# Shaping a minibinder against a sigma-70 factor

The target was a sigma-70 family RNA polymerase sigma factor from Comamonadaceae, possibly just one domain of it: MARIDRIKKRLDNWALWKCRGDGGGLGFHTRNILAVDVWARGSYNGAMIPVFEQEAEETNQAVEWLKESRPQVFTTLQRIYLQDLGVNETARRYGVSKSTVCSHLEQADAAIDLWLQERTLEKERAQVKARAEAAALKRSFTT

The starting binder had 67 residues: NLKSIFYRLLDYLNEAIDQMDEEDDEDDEDDDDRSRRRRRRRRAYLYLYYYAKYIFYKLQREEENNQ

The site had a charged region, including the target's Lys8, Asp12, Asp84, Arg92 and Lys98, and a hydrophobic patch around its Leu16, Ile49, Pro50 and Phe52. The binder faced it with two helices joined by an acidic loop.

Every structure and binding outcome here came from a model's prediction of the interface, with nothing measured. Each step altered the best design so far, which we'll call the parent.

## Around the target's first helix

We began with R42Q, which was predicted to be very harmful. The binder's Arg42, on its second helix, had formed a salt bridge with the target's Asp12. With glutamine there, the model could not place the binder reliably, which suggests that a neutral polar group could not replace the charge.

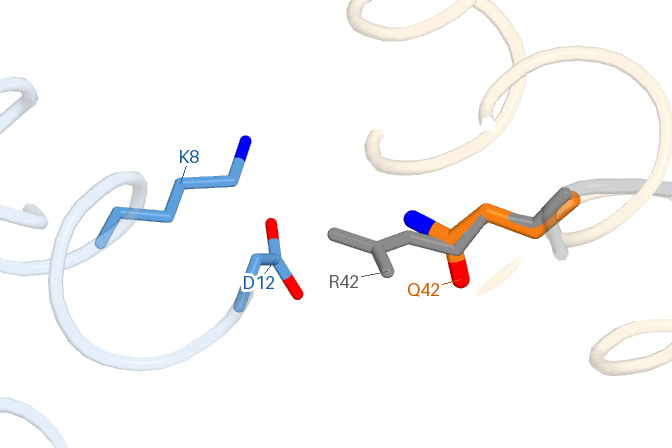
R42Q laid onto the parent's pose near the target's Lys8 and Asp12, with the old side chain gray, the new one orange and target residues blue. In every panel, a dashed line is a polar contact in that particular model; some don't hold up in repeat predictions, and the text doesn't count them.

N14S, on the first helix, was predicted to be harmless. Asparagine and serine both only grazed the target's Lys9, so little was at stake, although the binder's Asp25 lost contact with the target's Met1. With no gain, the parent stayed.

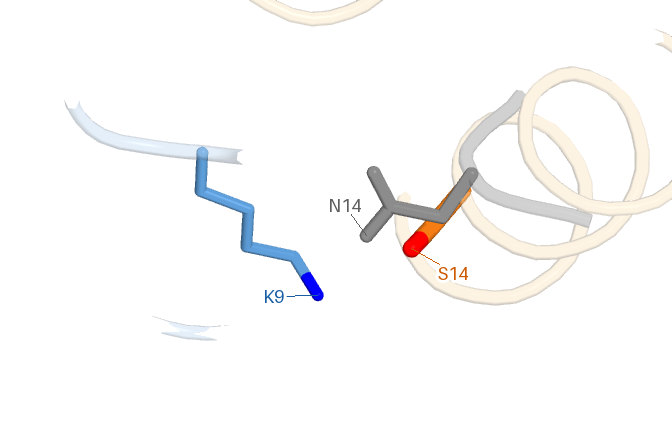
N14S beside the target's Lys9.

## The loop and the second helix

For D27W+D30A+R43M+Y54Q, the prediction was severe harm, with no dependable binding arrangement. The binder's loop residues Asp27 and Asp30 had hydrogen-bonded through their backbones to the target's Asn88 and Arg92. Its Arg43 had paired with the target's Asp84, and its Tyr54 had rested on Pro50. Methionine cannot make a salt bridge, but the blame could not be assigned to any one change.

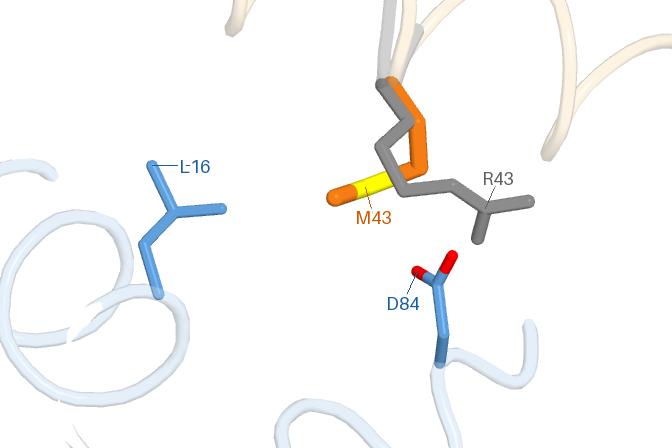
R43M laid onto the parent's pose, with the target's Leu16 and Asp84.

D31W alone was also predicted to be very harmful, leaving the binder's position uncertain. Its Asp31 had only brushed the target's Arg92, too little contact to explain the result. Perhaps the aspartate helped shape the loop.

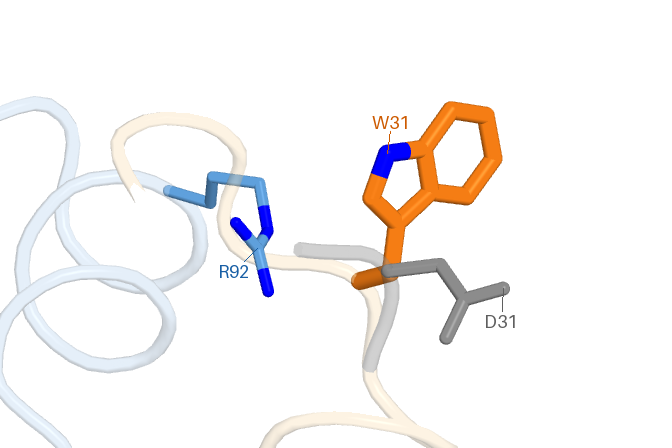
D31W laid onto the parent's pose near the target's Arg92.

N14Q+R39G+L46K+Y54M came out as strongly harmful in the prediction, again without a trustworthy complex. Glycine removed the binder's Arg39 side chain, which had bridged to the target's Asp84 and leaned on Leu85. Lysine put a charge where the binder's Leu46 had met the target's Leu16 and Asp12. Either could have been costly, and the contacts with the target's Lys9 and Pro50 were altered too.

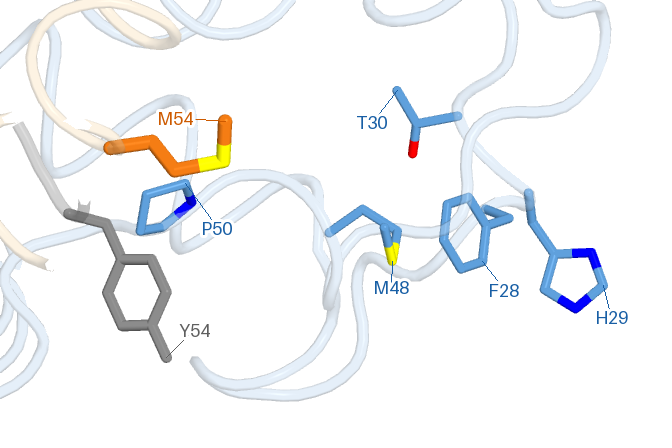
Y54M with the target's Phe28, His29, Thr30, Met48 and Pro50.

I55L looked conservative, yet was predicted to be very harmful. The binder's Ile55 had no consistent partner on the target, so the contacts did not explain why the model lost confidence in the complex.

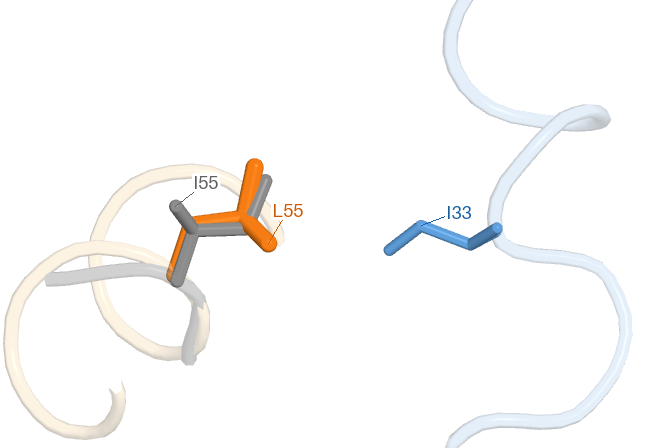
I55L laid onto the parent's pose near the target's Ile33.

Great harm was also predicted for D25R+R42H+Y50W+Y57M, which found no convincing placement. It reversed a binder charge near the target's Lys98 and enlarged the binder's Tyr50, which had nestled among the target's Asn13, Leu16, Ile49 and Phe52. Tyr57 had no lasting contact to lose. Trading Arg42 for mostly neutral histidine might have been enough, given the glutamine result.

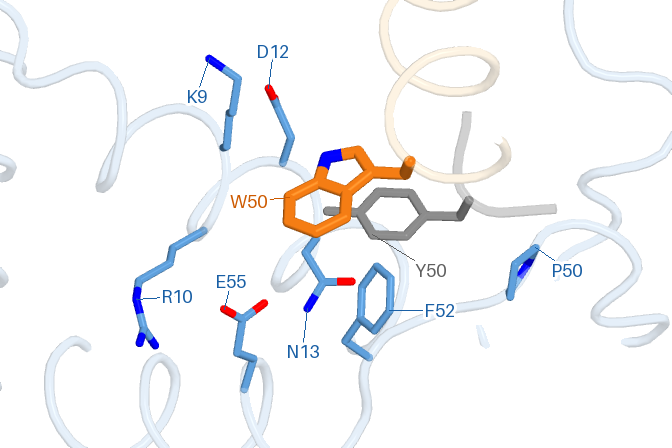
Y50W with the target's Lys9, Arg10, Asp12, Asn13, Pro50, Phe52 and Glu55.

## The end of the first helix and the hydrophobic patch

D25E was predicted to be helpful, and it became the parent. The binder's Asp25 had touched the target's Met1 and made a backbone hydrogen bond to Lys98. Glutamate kept both, added a hydrogen bond to Met1's backbone and reached Cys102. Elsewhere, the binder's Asp24 settled against the target's Val87, and its Arg39 against Gly86. An extra methylene, with the charge unchanged, apparently gave a closer fit.

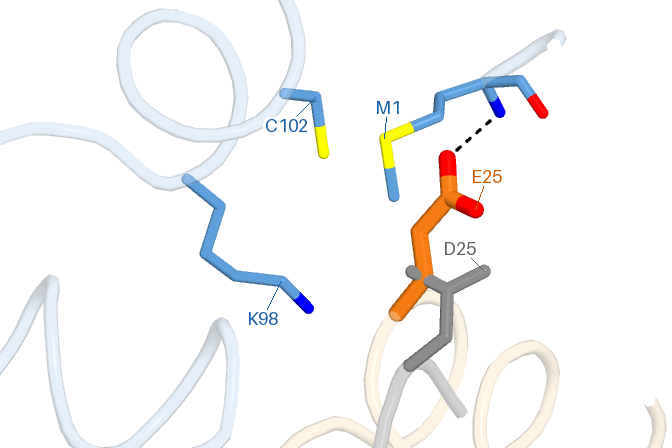
D25E among the target's Met1, Lys98 and Cys102.

Y47N was predicted to be harmful. The ring of the binder's Tyr47 had lain against the target's Leu16, Phe28 and Ile49, whereas asparagine only skimmed Leu16 and Ile49. A small polar side chain probably left this greasy surface poorly covered.

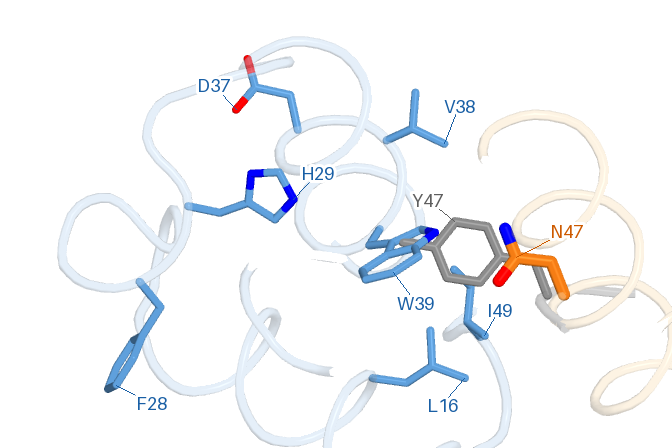
Y47N with the target's Leu16, Phe28, His29, Asp37, Val38, Trp39 and Ile49.

The model rated E25I+D28E+D32E+A44F harmless but no better, so the parent stayed. The binder's Ile25 lost the hydrogen bond to the target's Met1, but still touched Met1 and Cys102 and added Val87. Its Glu32 gave up the salt bridge to Arg92. Position 28 remained at the fringe of Lys98, and position 44 had no regular partner. Nonpolar contact may have offset the polar losses.

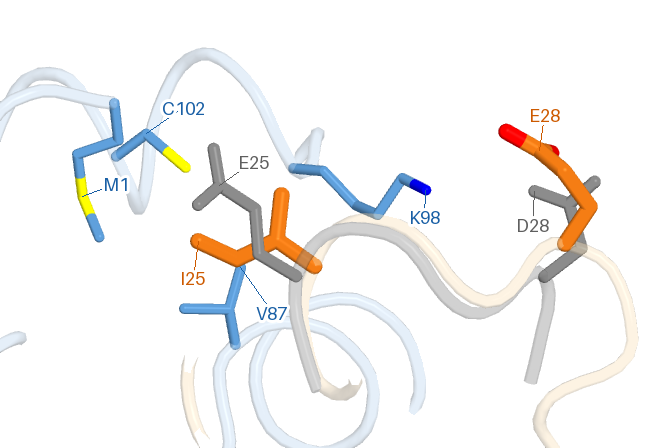
E25I and D28E with the target's Met1, Val87, Lys98 and Cys102.

## Around the target's Asp84 and the neighboring surfaces

E29N+D31L+S35V+R43K was predicted to do great harm. The binder's Arg43 had bridged to the target's Asp84 and rested on Trp39, but lysine hardly reached either. Val35 lost serine's contact with the target's Glu89, Leu31 left Arg92, and position 29 stayed unengaged. The binder shifted, and its Asp24 came away from the target's Gly86 and Val87. Keeping a positive charge had not kept the salt bridge, though the changes could not be separated.

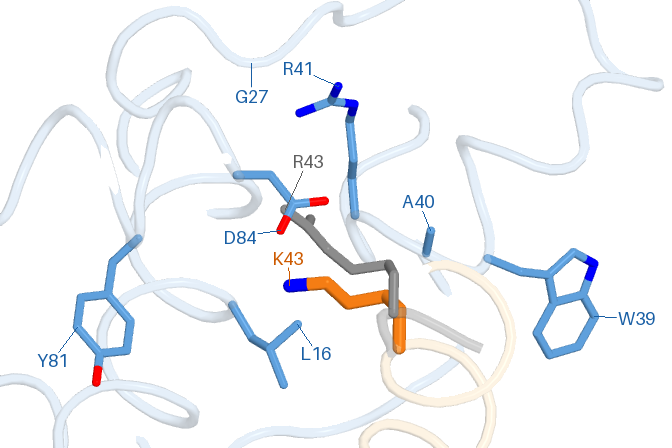
R43K with the target's Leu16, Gly27, Trp39, Ala40, Arg41, Tyr81 and Asp84.

D18Q+E29Q+R39K+A44I, too, was modelled as very harmful. The binder's Gln18 lost aspartate's salt bridge to the target's Lys8. Its Lys39 still paired with Asp84, but lacked arginine's hydrogen bond to the backbone of Ile80. Positions 29 and 44 remained without steady partners. As the binder moved, its Glu25 lost the Met1 hydrogen bond and the Cys102 contact, while its Asp24 let go of Asn88.

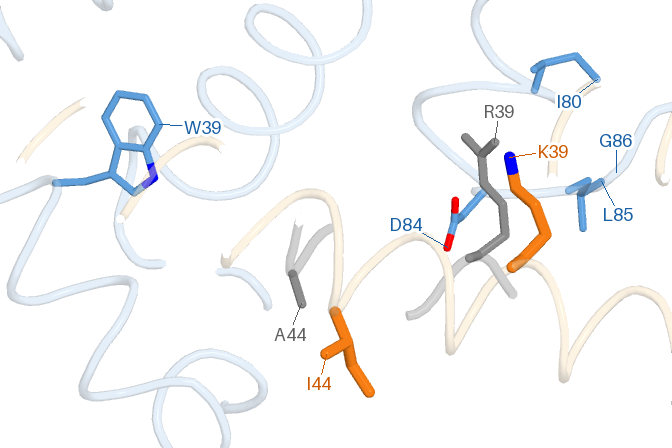
R39K and A44I with the target's Trp39, Ile80, Asp84, Leu85 and Gly86.

With D28K+Y49N+Y51Q+K53A, the predicted harm was large and the docking unreliable. The binder's Tyr51 and Lys53 had covered the target's Ile49 and Phe52, while its Tyr49 and Asp28 had lightly touched Lys9 and Lys98. Stripping nonpolar surface and setting a lysine near Lys98 were both plausible causes.

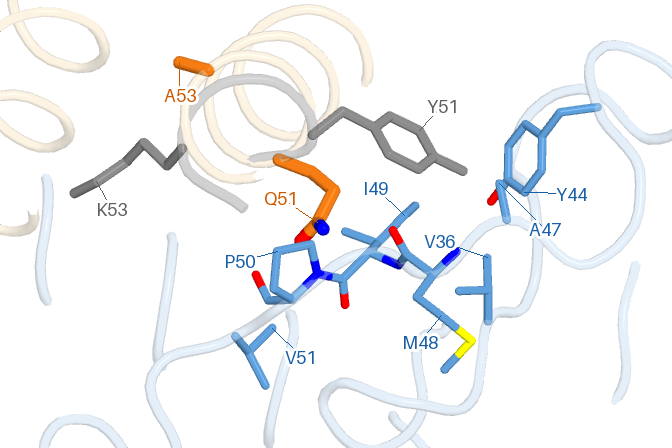
Y51Q and K53A laid onto the parent's pose, with the target's Val36, Tyr44, Ala47, Met48, Ile49, Pro50 and Val51.

I55F was predicted to be harmless and was not kept. Neither side chain engaged the target consistently. Leucine had fared far worse here on the earlier parent, a difference the contacts left unexplained.

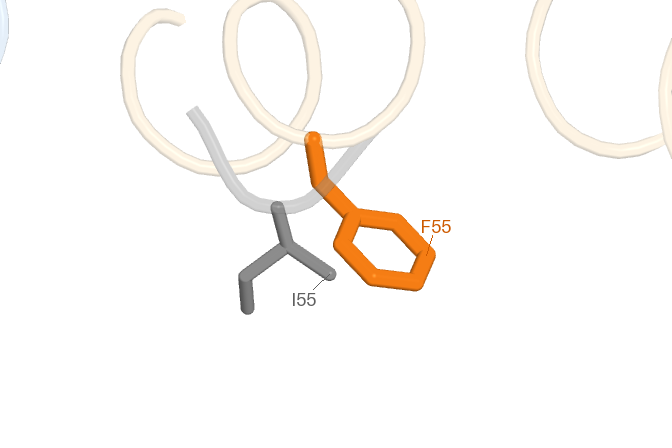
I55F, with no target residue close enough to draw.

R39W was predicted to be severely harmful. The binder's tryptophan still lay on the target's Leu85 and Gly86, but lost the Asp84 salt bridge and the hydrogen bond to Ile80. The binder shifted, pulling its Glu25 off Cys102. Bulk, it seems, could not stand in for arginine's charge and hydrogen bonding.

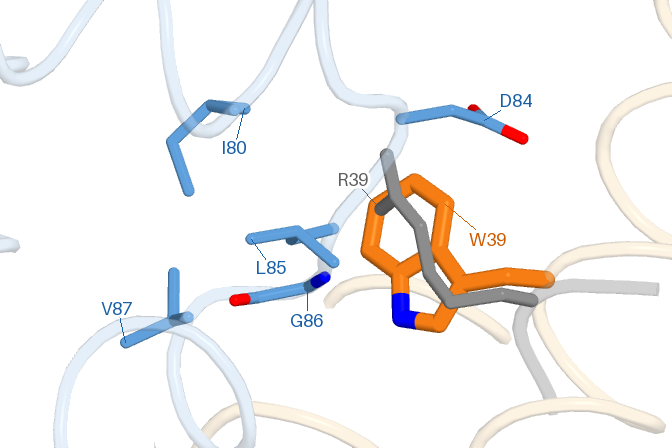
R39W with the target's Ile80, Asp84, Leu85, Gly86 and Val87.

## The loop and the face of the second helix

On its own, D31L was predicted to be harmful. The binder lost its faint contact with the target's Arg92, and its Asp24 lost the backbone hydrogen bond to Asn88. Together with the tryptophan result, this hinted that hydrophobic residues here disturbed the loop.

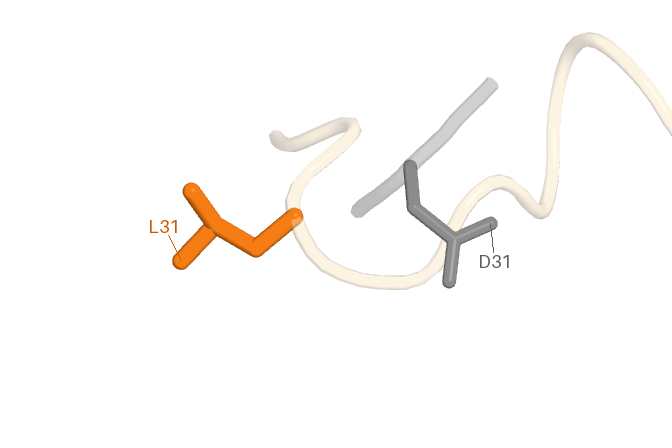
D31L, with no target residue near enough to show.

D30A+S35L+Y50F+Y51I was predicted to be helpful and became the parent. The binder's Ala30 made a backbone hydrogen bond to the target's Arg92, which Asp30 had lacked in the previous parent. Leu35 extended serine's Glu89 contact to Asn88. Phe50 gave up tyrosine's hydrogen bond to Asn13, but kept its packing and added Asp12, while Ile51 touched Pro50 as well as Ile49.

Elsewhere, the binder's Asn14 bonded to the target's Lys9 and its Glu25 to Asn88, though its Asp24 lost packing against Gly86 and Val87. Broader nonpolar contact may explain the gain, but the credit belonged to the group.

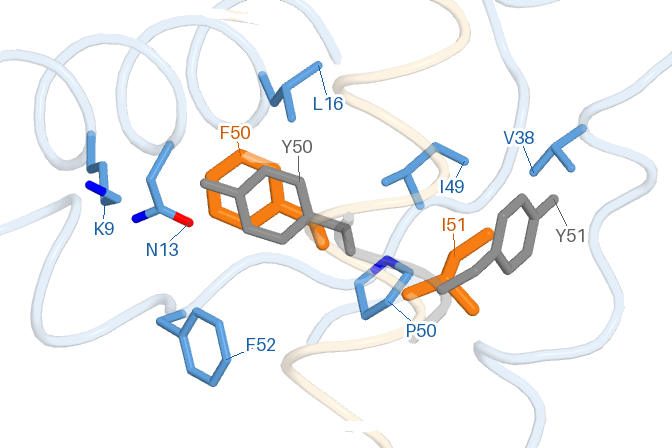
Y50F and Y51I with the target's Lys9, Asn13, Leu16, Val38, Ile49, Pro50 and Phe52.

R42M was predicted to be very harmful, and the model no longer settled on a complex. The binder's Arg42 had paired with the target's Asp12 despite sitting near the like-charged Lys8. Methionine offered length without charge and fared like glutamine, again pointing to the salt bridge.

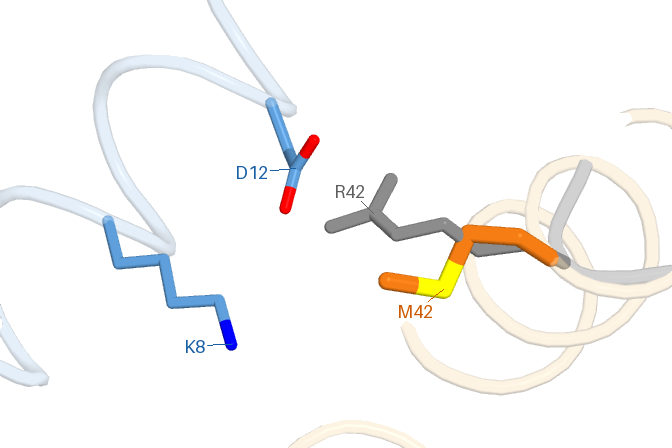
R42M laid onto the parent's pose near the target's Lys8 and Asp12.

## The whole interface

The best design carried D25E+D30A+S35L+Y50F+Y51I. It was predicted to bind far better than the start, with a confidently modelled interface.

Its sequence was: NLKSIFYRLLDYLNEAIDQMDEEDEEDDEADDDRLRRRRRRRRAYLYLYFIAKYIFYKLQREEENNQ

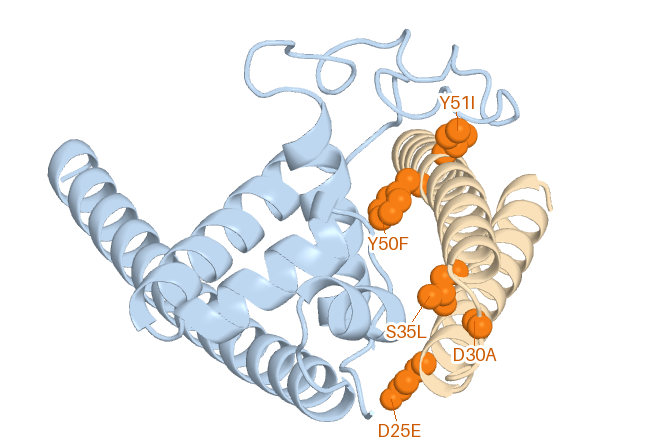
The final complex, with the target pale blue, the binder pale orange and side chains that differ from the start as orange spheres.

So what did this target want? The predictions most clearly favored binder arginines at 42, facing the target's Asp12, and at 39, facing Asp84. Arg43 and Asp18 added salt bridges to the target's Asp84 and Lys8, though they were only changed in groups. At binder position 25, glutamate was preferred to aspartate, reaching the target's Met1 and Cys102.

Over the hydrophobic patch, the predictions favored a large side chain such as the binder's Tyr47, alongside Leu46. Phe50 and Ile51 there, with Ala30 and Leu35 near the target's Arg92 and Glu89, were favored as a set. The things to avoid were neutral replacements for Arg39 or Arg42, a small polar residue at 47, hydrophobic residues in place of Asp31 and, for unclear reasons, leucine at 55.